# Mutating an antibody Fv against an archaeal ATP-cone protein

A lone tyrosine supplied the only aromatic side chain in the site examined here, a largely helical, lysine- and arginine-rich surface of an ATP-cone domain-containing protein from Candidatus Naiadarchaeales. All structures and binding effects below were predicted by computation, and none was measured.

Target sequence: MNVLKRDRSTEAFSSSKLIRGCKRAGCTSTVAKIVAARVRKRAYNRISTSKIRKLAIATIRMYDSRSAKAFAGHKRH

Starting antibody Fv: VH: EVQLLESGGGLVQPGGSLRLSCAASGFTFKNYIMAWVRQAPGKGLEWVSLLLNYPPAAYYADSVKGRFTISRDNSKNTLFLQMNRLRVEDTAVYFCVRIRVPGSSSFDLWGRGTLVTVSS VL: DIQMTQSPSTLSASVGDRVTMTCRASQTVNYRLAWYQQKPGKAPKLLIYQADNLESGIPSRFSGSGSGTEFTLTISSLQPDDVATYYCQQYSFDPTFGLGTKVEIK

In silico complex, binder last:
Amino acid sequence: MNVLKRDRSTEAFSSSKLIRGCKRAGCTSTVAKIVAARVRKRAYNRISTSKIRKLAIATIRMYDSRSAKAFAGHKRH
Amino acid sequence: EVQLLESGGGLVQPGGSLRLSCAASGFTFKNYIMAWVRQAPGKGLEWVSLLLNYPPAAYYADSVKGRFTISRDNSKNTLFLQMNRLRVEDTAVYFCVRIRVPGSSSFDLWGRGTLVTVSS
Amino acid sequence: DIQMTQSPSTLSASVGDRVTMTCRASQTVNYRLAWYQQKPGKAPKLLIYQADNLESGIPSRFSGSGSGTEFTLTISSLQPDDVATYYCQQYSFDPTFGLGTKVEIK
Repeated sequence: MNVLKRDRSTEAFSSSKLIRGCKRAGCTSTVAKIVAARVRKRAYNRISTSKIRKLAIATIRMYDSRSAKAFAGHKRH
Repeated sequence: EVQLLESGGGLVQPGGSLRLSCAASGFTFKNYIMAWVRQAPGKGLEWVSLLLNYPPAAYYADSVKGRFTISRDNSKNTLFLQMNRLRVEDTAVYFCVRIRVPGSSSFDLWGRGTLVTVSS
Repeated sequence: DIQMTQSPSTLSASVGDRVTMTCRASQTVNYRLAWYQQKPGKAPKLLIYQADNLESGIPSRFSGSGSGTEFTLTISSLQPDDVATYYCQQYSFDPTFGLGTKVEIK
């Protein structure tokens, strides 16, 4: 399955890449794995990176209320 | 009552196999991410494997990858760990655990454990 | 893997004492830190999650603090029932645990 990038090029879908991105955005390893699994299940050939991001954000909101507070500017180190 | 109960431990030779079971009760098992954690005698705790509930996806510690397989049967409220090519260093009490998600991703429910001894 | 270093290895105190133990991560885990209590022959029990949140049903004498790489578990007034080994565990990455702090009554 290929992902359609903003510049119209394509690359293979990578669960590892999505997990790393989710962890950089503040997710725990477990939540990052949940995000990757749910996005993979809903993905289709030439799914846009924008759509992947929207699916990931929706999933993060369901699973990580403390990270949601941190993203909203609440101080956590 | 909410509980996890492991079974299937025992004595096995190096290179052998065992299958652990974990019976869950008192909660909606299919809605929870489950895991295995082990503790060698007199030692600390080591995460072994994790199984997402939906969609199902399995993850393993490097020390067991390729040898162990985590699975579940939601109709029987049971988690499994198939352990192949066992080594002496796999000797431990194996705990079935539940992961609290959403929120903390902590291990909020532990079984009593089942002892696996790998020895010649 | 993330190393979790606990100190002290063993801690002796009297009933009623304030007891503090520490946990250090080899790199930042933000606030994704849990504490567990384990008595001999028993399973671990969750005490604290997200560094400073008390698990339901745990006595209020237990508290956690810290973020990033340095964390503390405090028992404000040690009770006989608190004799156990205490483990910290990070969950920013694949889970890793400290080696434990054994708490004894002298």

Binder residues are marked HC (heavy chain) or LC (light chain) and numbered sequentially along each chain. Initially, HC CDR-H2 lay against the target helix carrying K33 to K41, CDR-H3 reached target T28 and Y63, and the LC engaged target G26, T28, S29, K33, D64 and R66. Each step mutated the best design so far, termed the template.

## 1. HC S104G + LC S92F

The binder bearing HC S104G + LC S92F was predicted to outperform the starting design by a wide margin. In CDR-L3, LC F92 kept the serine's main-chain hydrogen bond with target S29 and added packing against target G26 and C27, although LC R32 lost a hydrogen bond to target G26 and LC Y91 eased off target T28. Neither residue at HC 104 made a steady contact. Burial of the ring plausibly helped, but the mutations were not separated. This variant became the template.

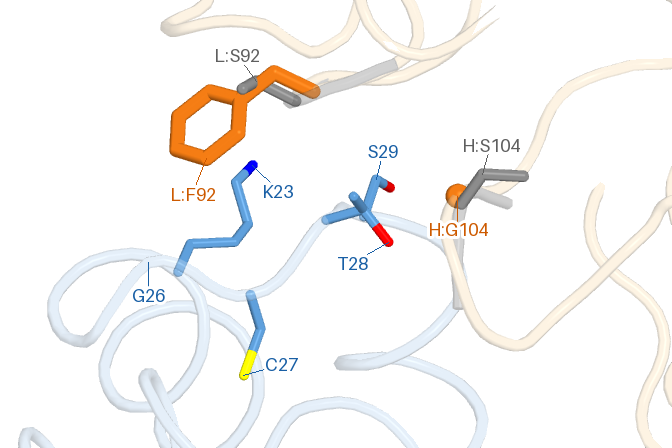
LC S92F + HC S104G with target K23 and G26 to S29, showing old side chains in gray, new ones in orange and target residues in blue. These views use one predicted model apiece and draw its polar contacts as dashes; only those that persist from model to model count as bonds in the text.

## 2. HC P102K

Given HC P102K, the variant was expected to roughly equal the template in binding. The CDR-H3 proline had packed against target Y63, whereas the lysine only grazed target M62 and Y63. The proline's contact therefore seemed dispensable, but the template was retained.

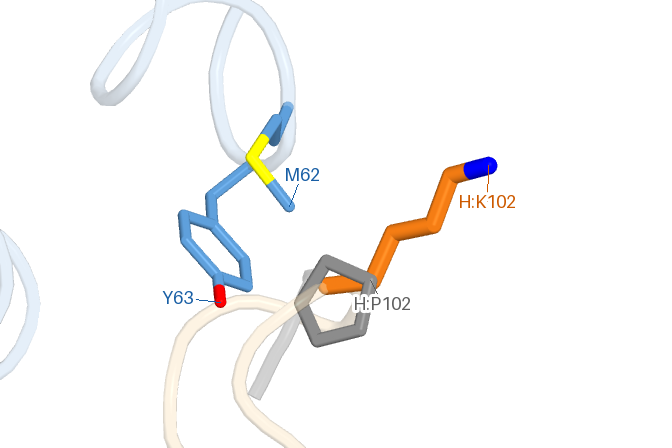
HC P102K beside target M62 and Y63.

## 3. HC Y59H + LC R32I

Versus the template, the HC Y59H + LC R32I variant was predicted to be a much weaker binder. HC H59 still lay against target K33, as the tyrosine had. In CDR-L1, LC I32 preserved packing on target T28 but could not replace the arginine's salt bridge with target D64. Losing this partner for the site's only acidic residue was the likelier cause, though the histidine may have contributed.

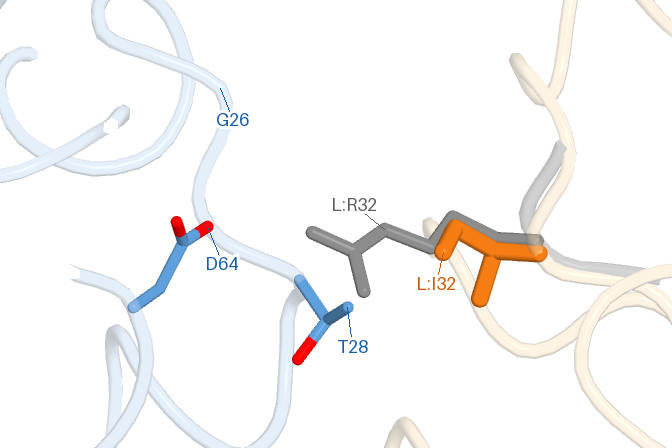
LC R32I with target G26, T28 and D64.

## 4. HC L52F

The predicted outcome of HC L52F was a large loss of binding. The CDR-H2 leucine had rested on target K33 and I34, while the phenylalanine held only I34, and HC Y54 lost a backbone hydrogen bond to target R38. A rigid ring was perhaps too bulky for this spot and disturbed the loop's fit against the helix.

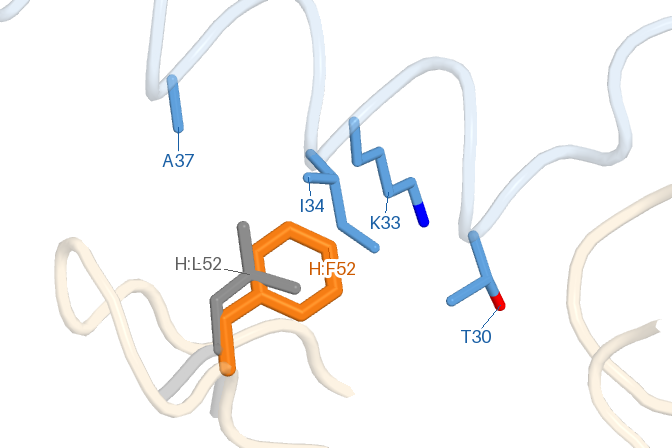
HC L52F with target T30, K33, I34 and A37.

## 5. LC F92Q + LC D94I

The binder bearing LC F92Q + LC D94I fell far below the template in predicted binding. No reliable complex was obtained, so its contacts were unknown. The mutations removed the ring covering target G26 and C27, along with the carboxylate that had hydrogen-bonded to target S29 and paired with target K33. Either loss could have unseated CDR-L3.

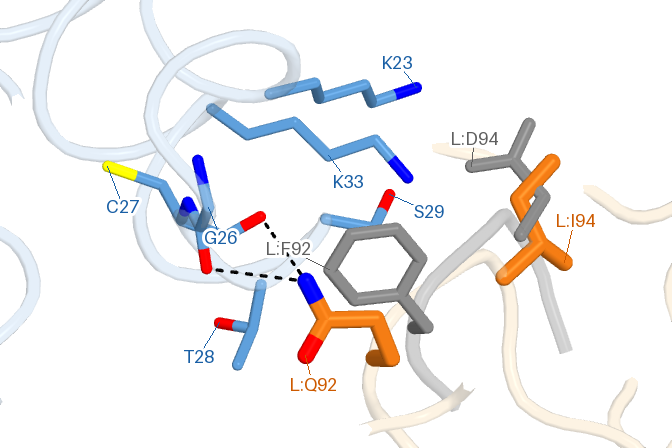
LC F92Q + LC D94I with target K23, G26 to S29 and K33.

## 6. HC L52D + LC F93M

Given HC L52D + LC F93M, the variant was expected to fall far short of the template. Its placement on the target was again uncertain. LC F93 had merely brushed target K23 and S29, whereas HC L52 had packed against target K33 and I34. Burying a carboxylate beside isoleucine would be costly even with a lysine nearby, although the methionine could not be ruled out as a cause.

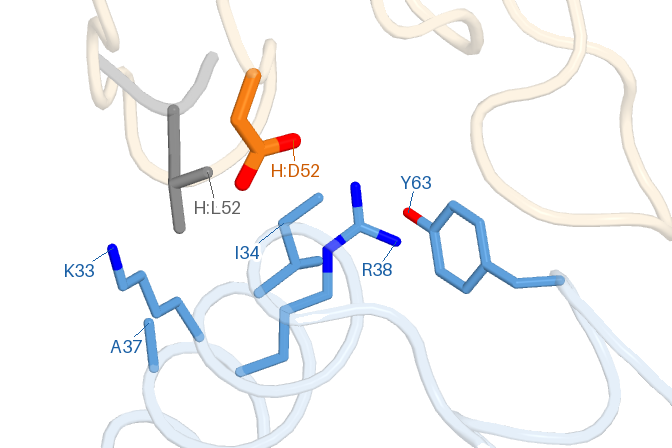
HC L52D with target K33, I34, A37, R38 and Y63.

## 7. HC Y54L

Versus the template, the HC Y54L variant was probably the weaker binder in the model. The CDR-H2 tyrosine had packed along target K41 and made a backbone hydrogen bond to target R38, which the leucine scarcely reached. LC R32 regained its bond to target G26, evidently without compensating. An aromatic face may suit the long lysine side chain better than a shorter, branched group does.

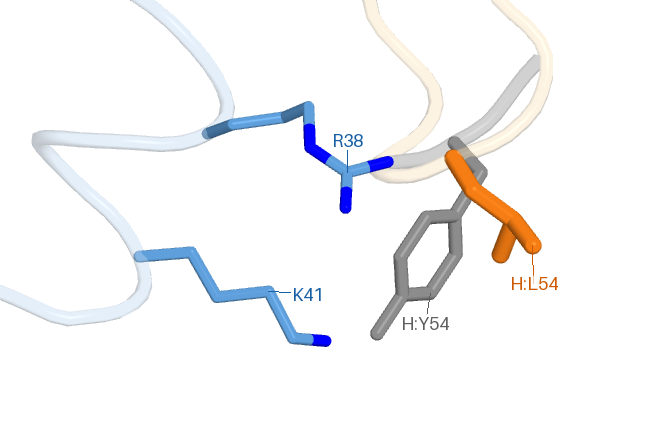
HC Y54L with target R38 and K41.

## 8. HC Y59T

The computed outcome of HC Y59T was a loss of binding. The threonine kept only slight contact with target K33, against which the tyrosine had packed, and HC P55 lost its packing on target K41. Recovered contacts from LC R32 to target G26 and from LC Y91 to target T28 did not offset this. Threonine was probably too short to cover the lysine.

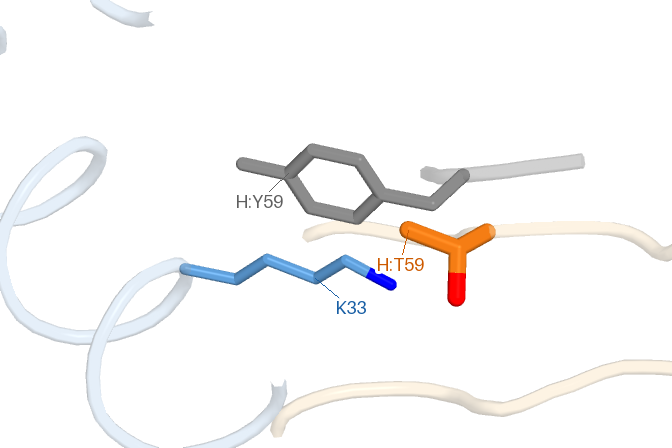
HC Y59T beside target K33.

## 9. LC Y91S

The binder bearing LC Y91S outperformed the template in predicted binding. The CDR-L3 tyrosine had made only glancing contact with target T28 and S29, whereas the serine formed a main-chain hydrogen bond with S29. HC S105 also packed against target T28, and LC R32 gained hydrogen bonds to target S67 and the G26 backbone. Removing a bulky ring apparently let the surrounding loops settle closer. This variant became the template.

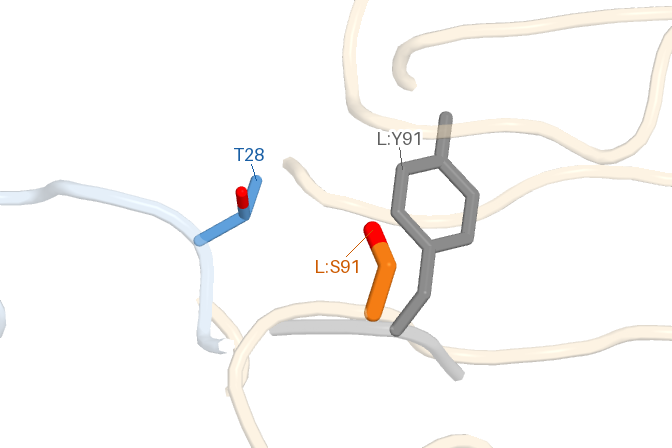
LC Y91S beside target T28.

## 10. LC R32K + LC F92W

Given LC R32K + LC F92W, the variant was expected to bind less well than the template. LC W92 retained the phenylalanine's contacts, by then including target K23, and added a backbone hydrogen bond to that lysine. LC K32 kept only the packing on target T28, losing the arginine's bonds to target G26, D64 and S67, while LC S91 lost its bond to target S29. Positive charge alone seemed insufficient at LC 32, perhaps because a guanidinium group can engage several partners at once, but the tryptophan's share was unresolved.

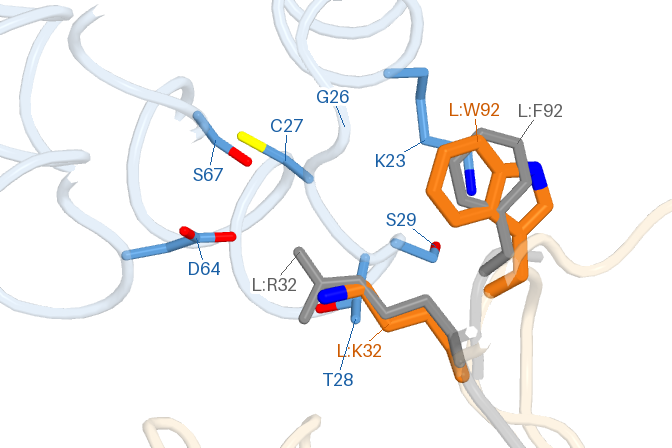
LC F92W + LC R32K with target K23, G26 to S29, D64 and S67.

## 11. HC S105T + LC S91V

Versus the template, the HC S105T + LC S91V variant was predicted to be about as good a binder. In CDR-H3, HC T105 kept the serine's hydrogen bond and packing with target T28 and extended to target T30. LC V91 gave up the main-chain bond with target S29, and LC R32 lost its bond to target S67. Gains and losses may have cancelled, or modest size may have mattered more at LC 91 than that bond. The template was unchanged.

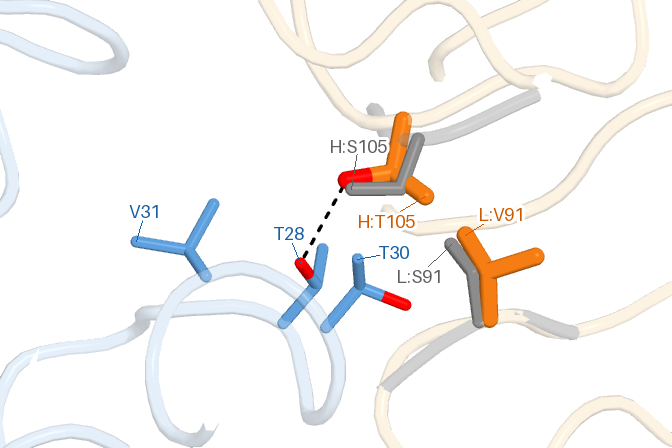
HC S105T + LC S91V with target T28, T30 and V31.

## 12. HC P55V + LC F93V

The predicted outcome of HC P55V + LC F93V was a severe loss of binding, with no dependable model of the complex. HC P55 had nestled against target A37, R38 and K41, and LC F93 had packed on target K23. Valine could have loosened the proline-constrained CDR-H2 turn, left the lysine out of CDR-L3's reach, or both.

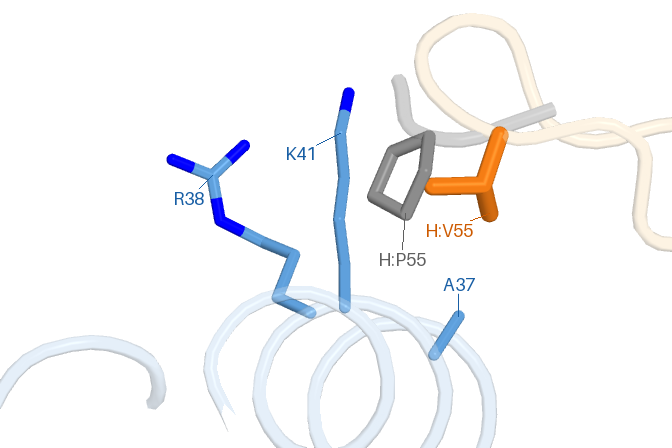
HC P55V with target A37, R38 and K41.

## 13. HC Y54L + LC F93L

The binder bearing HC Y54L + LC F93L was modelled as greatly underperforming the template. HC L54 made a backbone hydrogen bond to target R38 but lacked the tyrosine's packing on target K41. LC L93 still met target K23, yet neighbouring LC F92 lost contact with target C27. The drop exceeded that of HC Y54L alone, suggesting that the LC 93 ring helped to shape CDR-L3, although the templates differed.

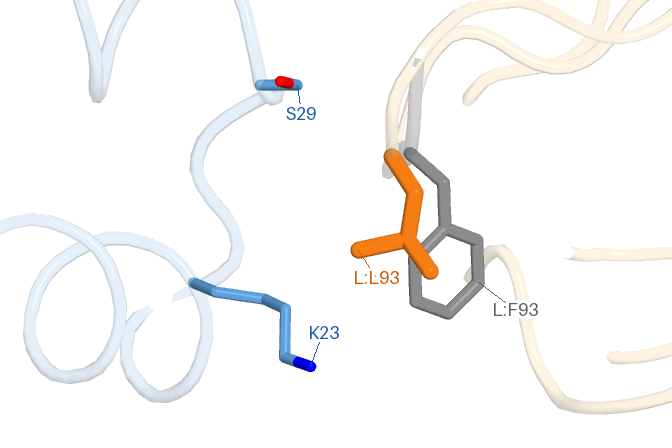
LC F93L with target K23 and S29.

## 14. HC G104L + HC S105T

Given HC G104L + HC S105T, predicted binding fell far short of the template's. The glycine had only skimmed target T28. The leucine packed on target Y63, but HC V101 lost both target I34 and Y63, HC T105 lost the serine's hydrogen bond and packing with target T28, and LC S91 lost its bond to target S29. Since the threonine had been tolerated in step 11, the leucine probably crowded CDR-H3 out of position.

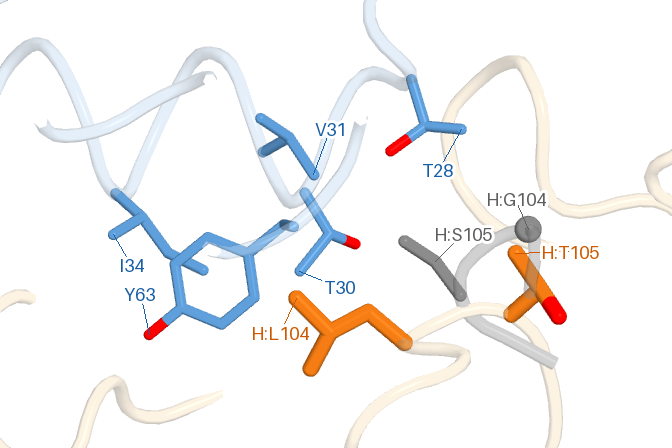
HC S105T + HC G104L with target T28, T30, V31, I34 and Y63.

## 15. HC A57V + HC P102K

Versus the template, the HC A57V + HC P102K variant was predicted to be the stronger binder. In CDR-H2, HC V57 packed against target A37, which the alanine had hardly reached. HC K102 lay on target Y63 as the proline had, and HC L52 lost its contact with target K33. Because HC P102K had been neutral on an earlier template, a gap filled by valine was the more plausible explanation, though HC A57V was never tested alone. Both mutations were kept.

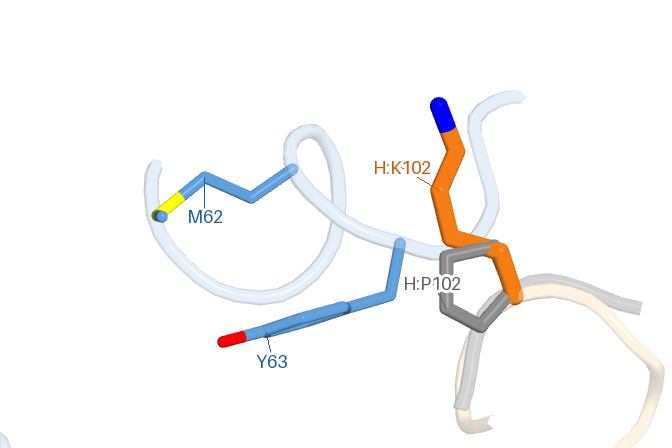
HC P102K with target M62 and Y63.

## The final design and the target's preferences

The best design combined HC A57V + HC P102K + HC S104G with LC Y91S + LC S92F. Its interface was modelled with confidence, and its predicted binding far exceeded that of the starting Fv.

Final sequence: VH: EVQLLESGGGLVQPGGSLRLSCAASGFTFKNYIMAWVRQAPGKGLEWVSLLLNYPPVAYYADSVKGRFTISRDNSKNTLFLQMNRLRVEDTAVYFCVRIRVKGGSSFDLWGRGTLVTVSS VL: DIQMTQSPSTLSASVGDRVTMTCRASQTVNYRLAWYQQKPGKAPKLLIYQADNLESGIPSRFSGSGSGTEFTLTISSLQPDDVATYYCQQSFFDPTFGLGTKVEIK

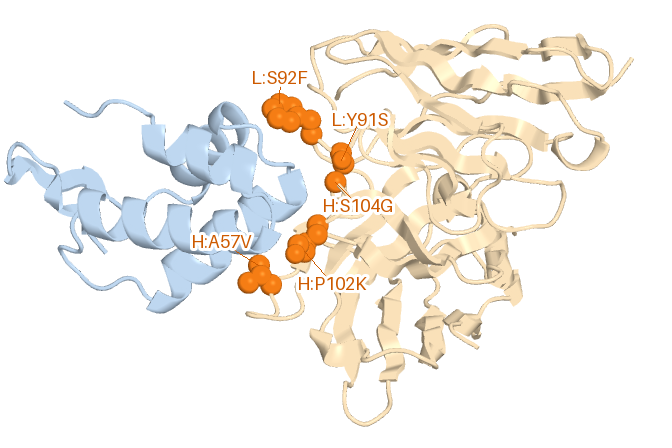
The final complex, with the target in pale blue, the binder in pale orange and side chains that differ from the start as orange spheres.

Around the target's G26 to S29 segment, the predictions favored an aromatic residue at LC 92, a small one at LC 91, and a small hydroxyl side chain at HC 105 to bond with target T28. They also supported arginine at LC 32 for target D64, aspartate at LC 94 for target S29 and K33, and phenylalanine at LC 93 beside target K23, although this evidence came from paired mutations.

Along the helix, they favored closely fitted nonpolar residues: leucine at HC 52 on target I34, and proline at HC 55 and valine at HC 57 on target A37. Tyrosines at HC 54 and HC 59 suited target K41 and K33, respectively. HC V101 covered target I34 and Y63, while HC 102 accepted proline or lysine. The changes to avoid were added bulk at HC 52 or HC 104, a buried charge against target I34, loss of either salt bridge, and shorter non-aromatic side chains in place of the rings lying along the target's lysines.